Designing a nanobody against a Streptomyces secreted protein

The target is a secreted protein from an unclassified Streptomyces, possibly one domain of it: MGASPAQAAGENWKVYSTHFSPKGYDLPLRYGRHDNTAGHTTGFGAYHIDDRNHRLGVISWSDFKDDIDQVLDSPSTKCSKNGTKWECVSKLSSGVSQFGNMKVVYTHSDSGTPDGRPKGIITAFYLHDCGCLK

The starting nanobody, numbered sequentially along its chain, is: QVQLQESGGGLVQAGGSLRLSCAASGTTVSTNTVGWYRQAPGKEREFVAAIFSNGRTRYADSVKGRFTISRDNAKNTVYLQMNSLKPEDTAVYYCAVFPDPSSLTGQGPYWGQGTQVTVSS

Structure prediction before any mutation:
Amino acid sequence: MGASPAQAAGENWKVYSTHFSPKGYDLPLRYGRHDNTAGHTTGFGAYHIDDRNHRLGVISWSDFKDDIDQVLDSPSTKCSKNGTKWECVSKLSSGVSQFGNMKVVYTHSDSGTPDGRPKGIITAFYLHDCGCLK
Amino acid sequence: QVQLQESGGGLVQAGGSLRLSCAASGTTVSTNTVGWYRQAPGKEREFVAAIFSNGRTRYADSVKGRFTISRDNAKNTVYLQMNSLKPEDTAVYYCAVFPDPSSLTGQGPYWGQGTQVTVSS
């Protein structure tokens, strides 16, 4: 999108909410950075989630954050590592989108963060559940 | 400015119970996320339990069904009720407050100094 850049660089790294990885490590959801207009996915955090309409226009941040935690806390969640990123997927058993799955993508990397906490949650989105589930 | 005071640790026999308290000042437990962690000698600090601002809780698998986290907003205190204690629960227990944008911006977690829990067989 042609959205304005983040208000200030410090705002990119402000923490919007706190979450924990499956093993209980600190994973902030930062306000982050808007996606750029070149179509390359360069954003992260809450701004990126909303730039991509991952809340589907109808899911409140309160419910969305609870769905993120359902994925990260569930013993049935499937996680895989790709480089420095973790991708965790679970079928949601409660919350607003009870027919779907959610993927949460995060990193423990604190490279370049101003507060010694990791970059944290990069993005999260619901997966299409029609015809996608076994 | 943010201060966390843990209390309630001690020596207890296996199968026993203890209640840990984390009294906070300089921050509000109801508007932040508060967690308990523990560290045994020679081991990495590990997650035990957390309570979120909306009251939702999360537990490590090793303590589910035995430990309960709660808070008293009037006393600005978070509790960890520890039942059916095992020797493997022996550790220093720390509480931590994880800043959110509504409370503290850009700050790392605040940690208490810890309280020792020792479970004898």

Nothing here rests on binding measurements; every structure and every effect is a prediction.

Relative to the starting design, our first reference, would editing Pro99 to Leu in the binder's CDR3 loop be expected to raise or lower binding? Lower it, most likely. The backbone of Pro99 hydrogen-bonds to target Arg117, whereas the variant cannot be placed on the target with confidence. Proline may help hold this version of the loop in shape.

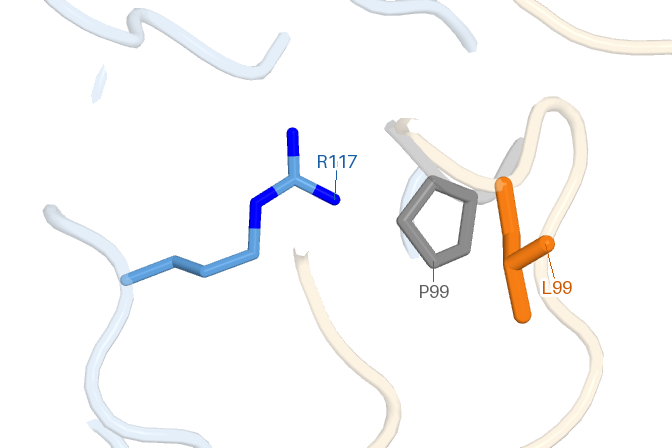
Pro99 to Leu beside target Arg117, with the old side chain gray, the new one orange and target residues blue. Each close-up shows one of several predicted models, with close polar atoms joined by dashes; the text follows the consensus of the predictions, so the two can differ.

In CDR2, does editing Asn54 to Phe and Arg58 to Tyr weaken predicted binding? Yes, greatly, and no reliable pose emerges. Asn54 only grazes target Asp66, but Arg58 hydrogen-bonds to the backbone of target Phe20, Ser21 and Pro22, lies against Phe20 and forms a salt bridge with Asp73. Tyrosine lacks the charge and multiple donors for that job, making it the likelier culprit, though the edits are not separated.

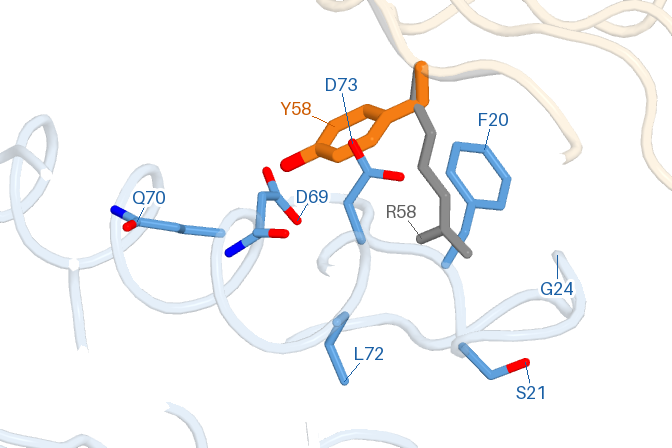
Arg58 to Tyr, overlaid on the earlier pose, near target Phe20, Ser21 and Asp73.

Would a variant with Phe52 to Tyr in CDR2 and Pro109 to Arg in CDR3 hurt the binder's grip? No, it is predicted to improve it. Tyr52 keeps a ring against target Phe20 and also reaches Asp69. Arg109 retains proline's contact with target Arg117 while adding a salt bridge to Asp26 and a hydrogen bond to the Gly116 backbone. Either edit could outweigh the accompanying loss of binder Pro99's hydrogen bond, and both enter the reference.

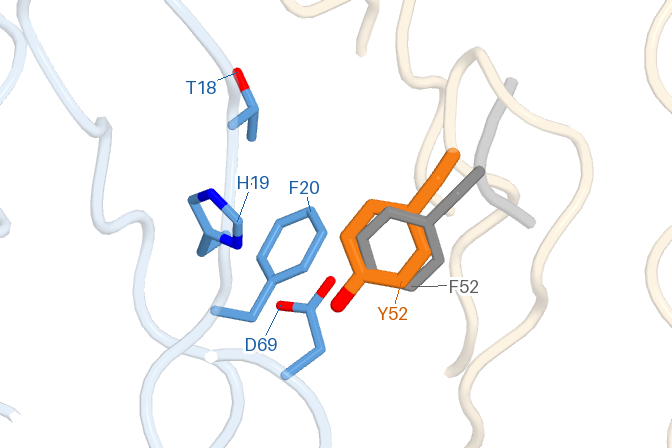
Phe52 to Tyr beside target Phe20 and Asp69.

Against this new reference, would Pro99 to Leu with Gln107 to Arg, both in CDR3, be expected to raise or lower binding? Raise it, most likely, and both are carried forward. Pro99 now only brushes the target, and Leu99 restores the backbone hydrogen bond to target Arg117. Gln107 has no lasting contact, while Arg107 just reaches target Asp115, whose charge complements it. The same leucine fared poorly in the first round, so its effect seems to depend on the surrounding sequence.

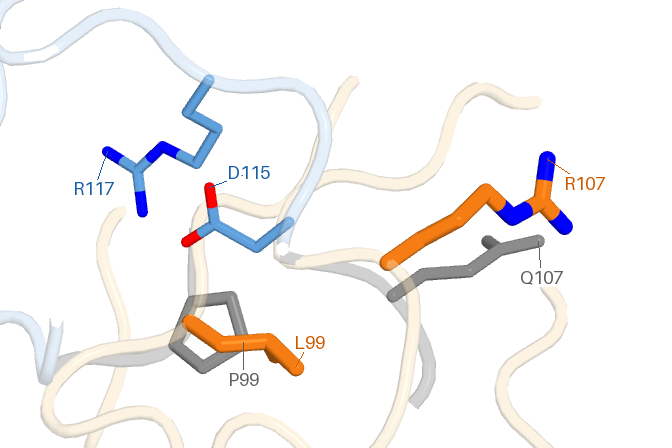
Pro99 to Leu and Gln107 to Arg near target Asp115 and Arg117.

Does editing Thr33 to Ile in CDR1, together with Leu99 to His, weaken binding in the model? Yes, severely, leaving the pose uncertain. Thr33 nestles against target Thr18 and Phe20, where a larger side chain may not fit. Histidine could also disturb the backbone bond from position 99 to target Arg117. Either might be responsible.

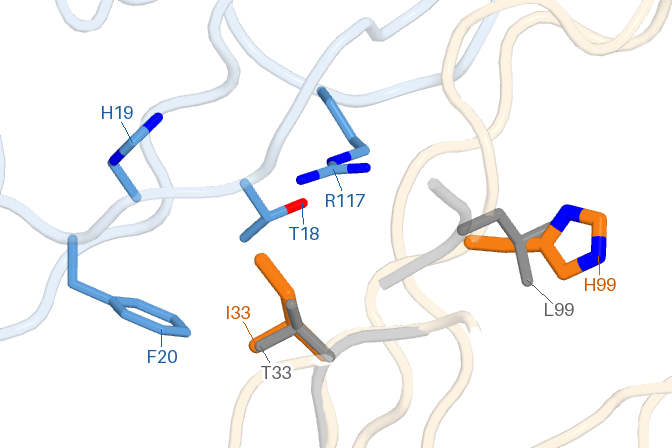
Thr33 to Ile and Leu99 to His, overlaid on the earlier pose, near target Thr18, Phe20 and Arg117.

Would a variant with Tyr52 to His and, in CDR3, Gly108 to Tyr hurt the grip? Yes, predicted binding falls sharply, with no dependable pose. Tyr52 rests against target Phe20 and Asp69, and histidine offers a smaller, more polar ring. Gly108 hydrogen-bonds through its backbone to target Arg117 and the Asp115 backbone, a close approach that a bulky side chain could obstruct.

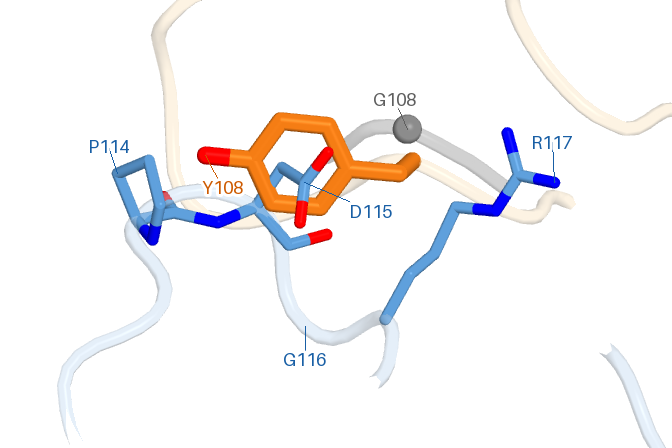
Gly108 to Tyr, overlaid on the earlier pose, beside target Asp115 and Arg117.

Would the reversions Leu99 to Pro and Arg109 to Pro be expected to raise or lower binding? Lower it, most likely. Pro99 keeps the backbone bond to target Arg117, but Pro109 gives up the links to Asp26 and Gly116. Binder Gly108 also loses its bond to Arg117, and framework Phe47 its contact with target Phe20. The contacts point more toward position 109, without settling the matter.

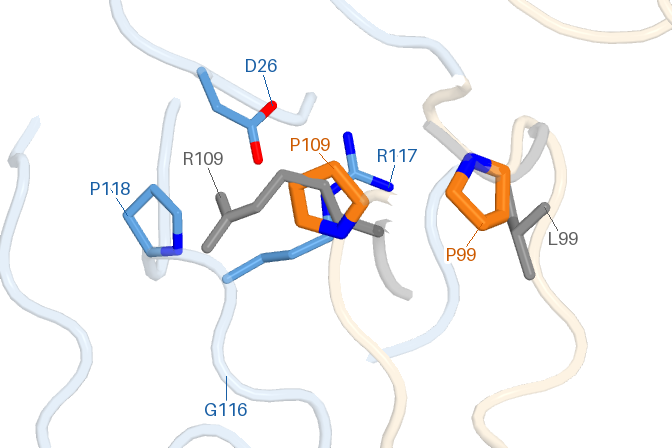
Arg109 to Pro and Leu99 to Pro near target Asp26, Gly116 and Arg117.

Within CDR3, does editing Phe98 to Tyr and Leu104 to Phe weaken predicted binding? Yes, it does. Tyr98 preserves phenylalanine's contacts with target Thr18, Phe20, Asp26 and Arg117. Leu104 lies against target Gly10, Glu11, Trp13 and Lys14, but Phe104 keeps only Lys14, suggesting that a rigid ring fits less well. Binder Ser102 gains a backbone bond to target Val15, while Leu99 loses its bond to target Arg117 and Gly108 its bond to Asp115.

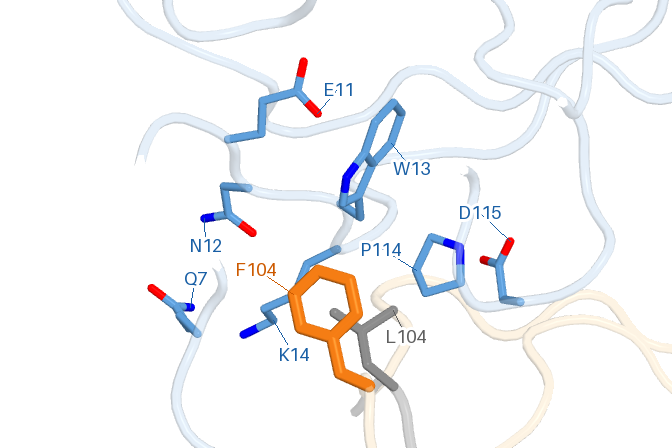
Leu104 to Phe near target Glu11, Trp13 and Lys14.

Would the Arg109 to Tyr variant hurt the grip? No, binding is predicted to hold steady, and the reference keeps arginine. Tyrosine rests against target Gly116 and Arg117, giving up the Asp26 salt bridge and the Gly116 hydrogen bond. Binder Asp100 also loses packing with target Thr18, and Gly108 its bond to Arg117. The ring's contacts, plus relief from placing a positive charge beside Arg117, may compensate. The salt bridge thus appears dispensable.

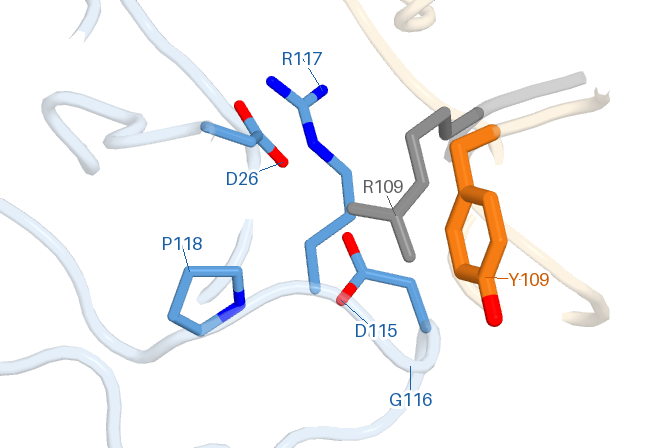
Arg109 to Tyr beside target Asp26, Gly116 and Arg117.

Would Tyr52 to Arg, with Gly106 to Met in CDR3, be expected to raise or lower binding? Lower it, most likely by a wide margin. Arg52 still touches target Phe20 and gains a hydrogen bond to the Thr18 backbone and a salt bridge to Asp69. However, binder Arg56 loses its own hold on Asp69, and Arg58 its packing with Phe20, so the added arginine may be competing with its neighbors. Met106, like the glycine, only skims target Asp115, though it could alter the loop's shape.

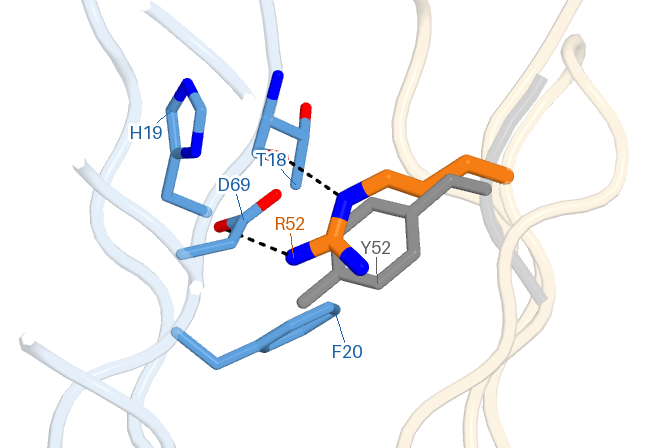
Tyr52 to Arg beside target Thr18, Phe20 and Asp69.

Does editing Gly108 to Asp weaken binding in the model? Yes, greatly. Aspartate forms a salt bridge with target Arg117, but it sits near the like-charged Asp115 and forfeits glycine's backbone bonds. The binder also loses the hydrogen bonds from Leu99 to target Arg117 and from framework Tyr37 to target Gly24, along with Leu104's contact with target Trp13. This lone edit suggests that the close backbone fit is worth more than a new charge pair.

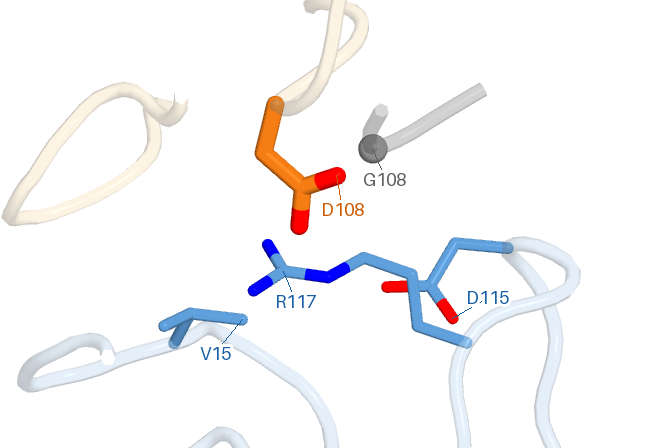
Gly108 to Asp near target Asp115 and Arg117.

Would a variant with Pro101 to Arg in CDR3 hurt the grip? No, it is predicted to improve it, and it becomes the reference. Proline grazes target Val15, and arginine only grazes Lys14 and Val15. Binder Leu104 gains contact with target Pro114, while Asp100 loses its packing against target Ser17 and Thr18 and its bond to the Thr18 backbone. These contacts do not clearly explain the gain; perhaps the loop settles differently without proline.

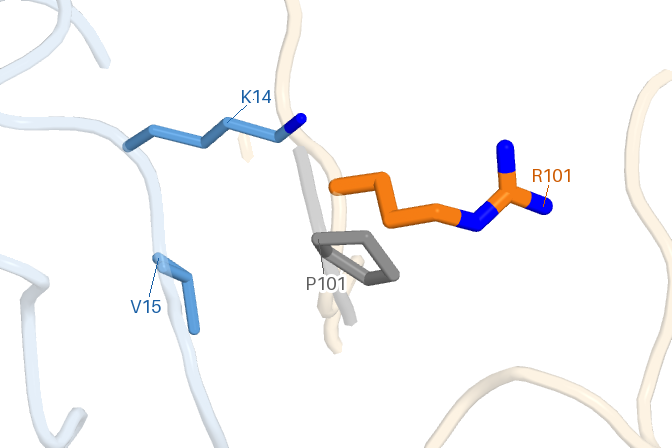
Pro101 to Arg near target Lys14 and Val15.

Would Leu99 to Val with Gly108 to Arg be expected to raise or lower binding? Lower it, most likely by a great deal, and the model finds no convincing pose. Both original residues hydrogen-bond to target Arg117 through their backbones, and Gly108 also bonds to Asp115. Valine's branching may constrain the loop, but the aspartate result makes a side chain at 108 the stronger suspect.

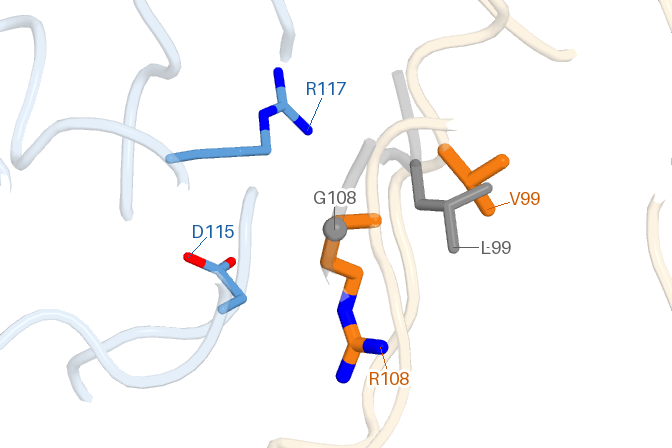
Gly108 to Arg and Leu99 to Val near target Asp115 and Arg117.

Does editing Tyr52 to Trp and Gly106 to His weaken predicted binding? No, binding looks unaffected, and the reference stays. Tryptophan keeps an aromatic surface against target Phe20 and adds a hydrogen bond to the Thr18 backbone. His106, like glycine, makes only glancing contact with target Pro114 and Asp115, while binder Leu104 slips off Pro114. Small gains and losses may cancel.

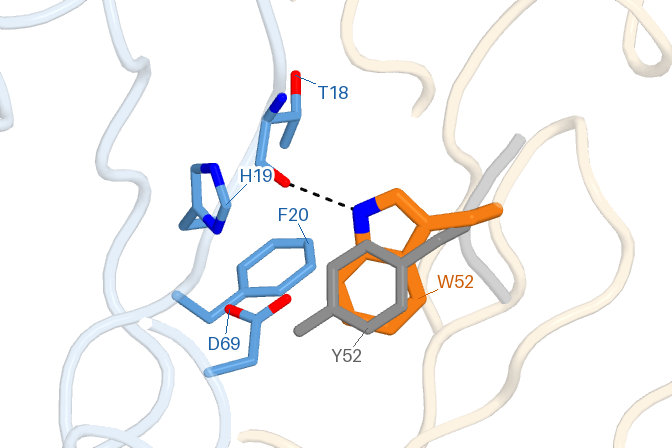
Tyr52 to Trp beside target Thr18 and Phe20.

Would a variant with Phe98 to Met and Asp100 to Ile, both in CDR3, hurt the grip? Yes, it is predicted to weaken binding drastically, with no trustworthy pose. Phe98 spans target Thr18, Phe20, Asp26 and Arg117, a surface that flexible methionine may fill poorly. Isoleucine's side chain cannot replace the hydrogen bond from Asp100 to Thr18. Either loss could matter.

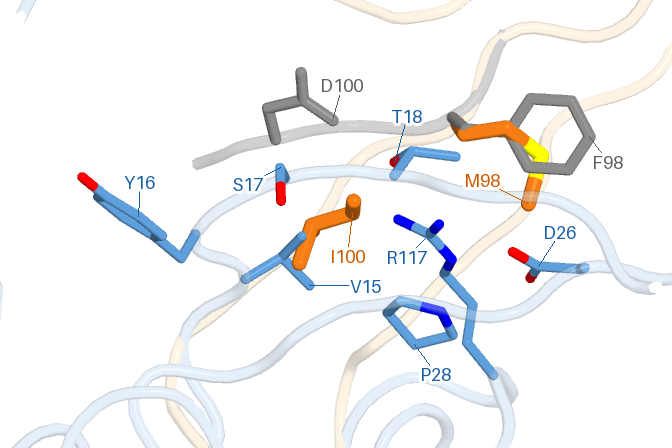
Phe98 to Met and Asp100 to Ile, overlaid on the earlier pose, near target Thr18, Asp26 and Arg117.

In CDR2, would Tyr52 to Val with Arg56 to Trp be expected to raise or lower binding? Lower it, most likely by a large amount, and the binder shifts on the target. Valine loses the ring's contact with target Phe20 and merely brushes Thr18. Tryptophan still touches target Asp69, but cannot form arginine's salt bridges to Asp66 and Asp69. An uncharged ring probably suits this acidic helix poorly.

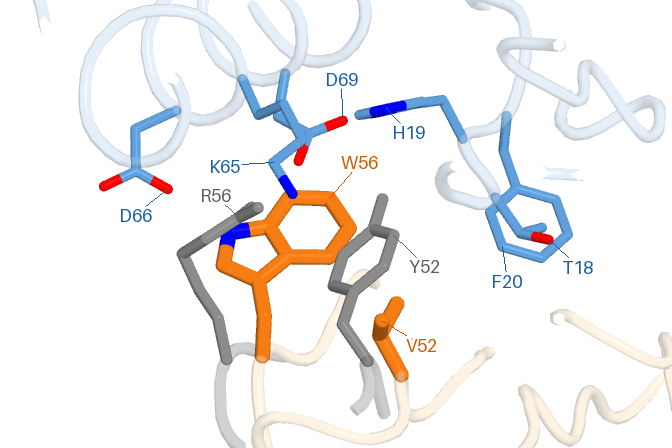
Arg56 to Trp and Tyr52 to Val near target Phe20, Asp66 and Asp69.

Does editing Ser53 to Pro in CDR2, along with Arg109 to Pro, weaken predicted binding? Yes, it does. Neither residue at 53 makes lasting contact. Pro109 still touches target Arg117 but loses Asp26 and Gly116, even as binder Asp100 regains contacts with target Ser17 and Thr18 and Arg101 bonds to target Tyr31. Since tyrosine was tolerated at 109, losing contact with Gly116 may matter more than losing charge, though Pro53 could also contribute.

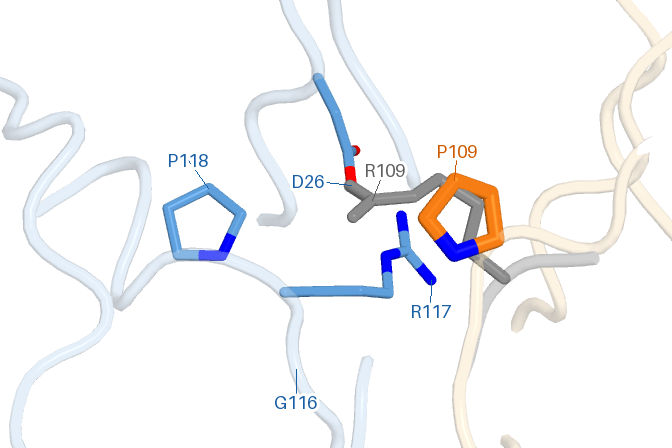
Arg109 to Pro beside target Asp26, Gly116 and Arg117.

The best design overall carries Phe52 to Tyr, Pro99 to Leu, Pro101 to Arg, Gln107 to Arg and Pro109 to Arg. It has a confidently modelled interface and is predicted to bind far better than the start.

Its sequence is: QVQLQESGGGLVQAGGSLRLSCAASGTTVSTNTVGWYRQAPGKEREFVAAIYSNGRTRYADSVKGRFTISRDNAKNTVYLQMNSLKPEDTAVYYCAVFLDRSSLTGRGRYWGQGTQVTVSS

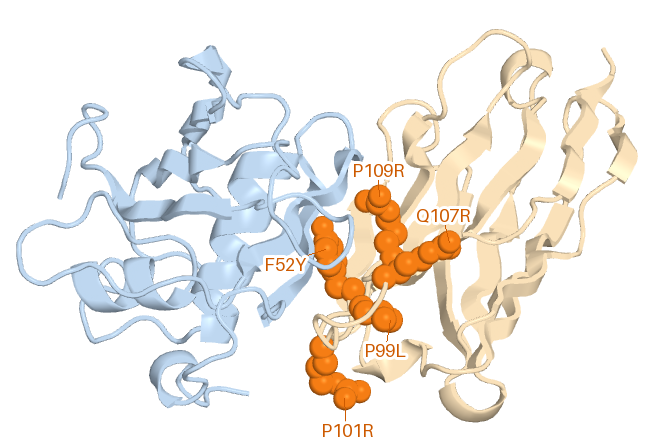
The final complex, with the target pale blue, the binder pale orange and the changed side chains as orange spheres.

The predictions favor a binder that surrounds target Phe20 with Thr33, Phe47, Ala50, Phe98 and a large aromatic residue at 52, either tyrosine or tryptophan. They favor arginines at 56 and 58 facing the target's acidic Asp66, Asp69 and Asp73, with framework Tyr37 bonding to target Gly24. In CDR3, they favor a polar Asp100 at target Thr18, leucine at 104 against target Trp13 and Lys14, and arginine over proline at 101. Along the target loop from Asp115 to Arg117, they favor backbone bonds from Leu99 and Gly108, with arginine or tyrosine at 109.

The clearest thing to avoid is a side chain at 108, since every replacement tried there is predicted to bind far worse. Paired edits also caution against proline at 109, replacing Arg56 or Arg58 with a ring, and small or charged residues at 52. Throughout, the predictions favor a new salt bridge only when the existing fit around it largely survives.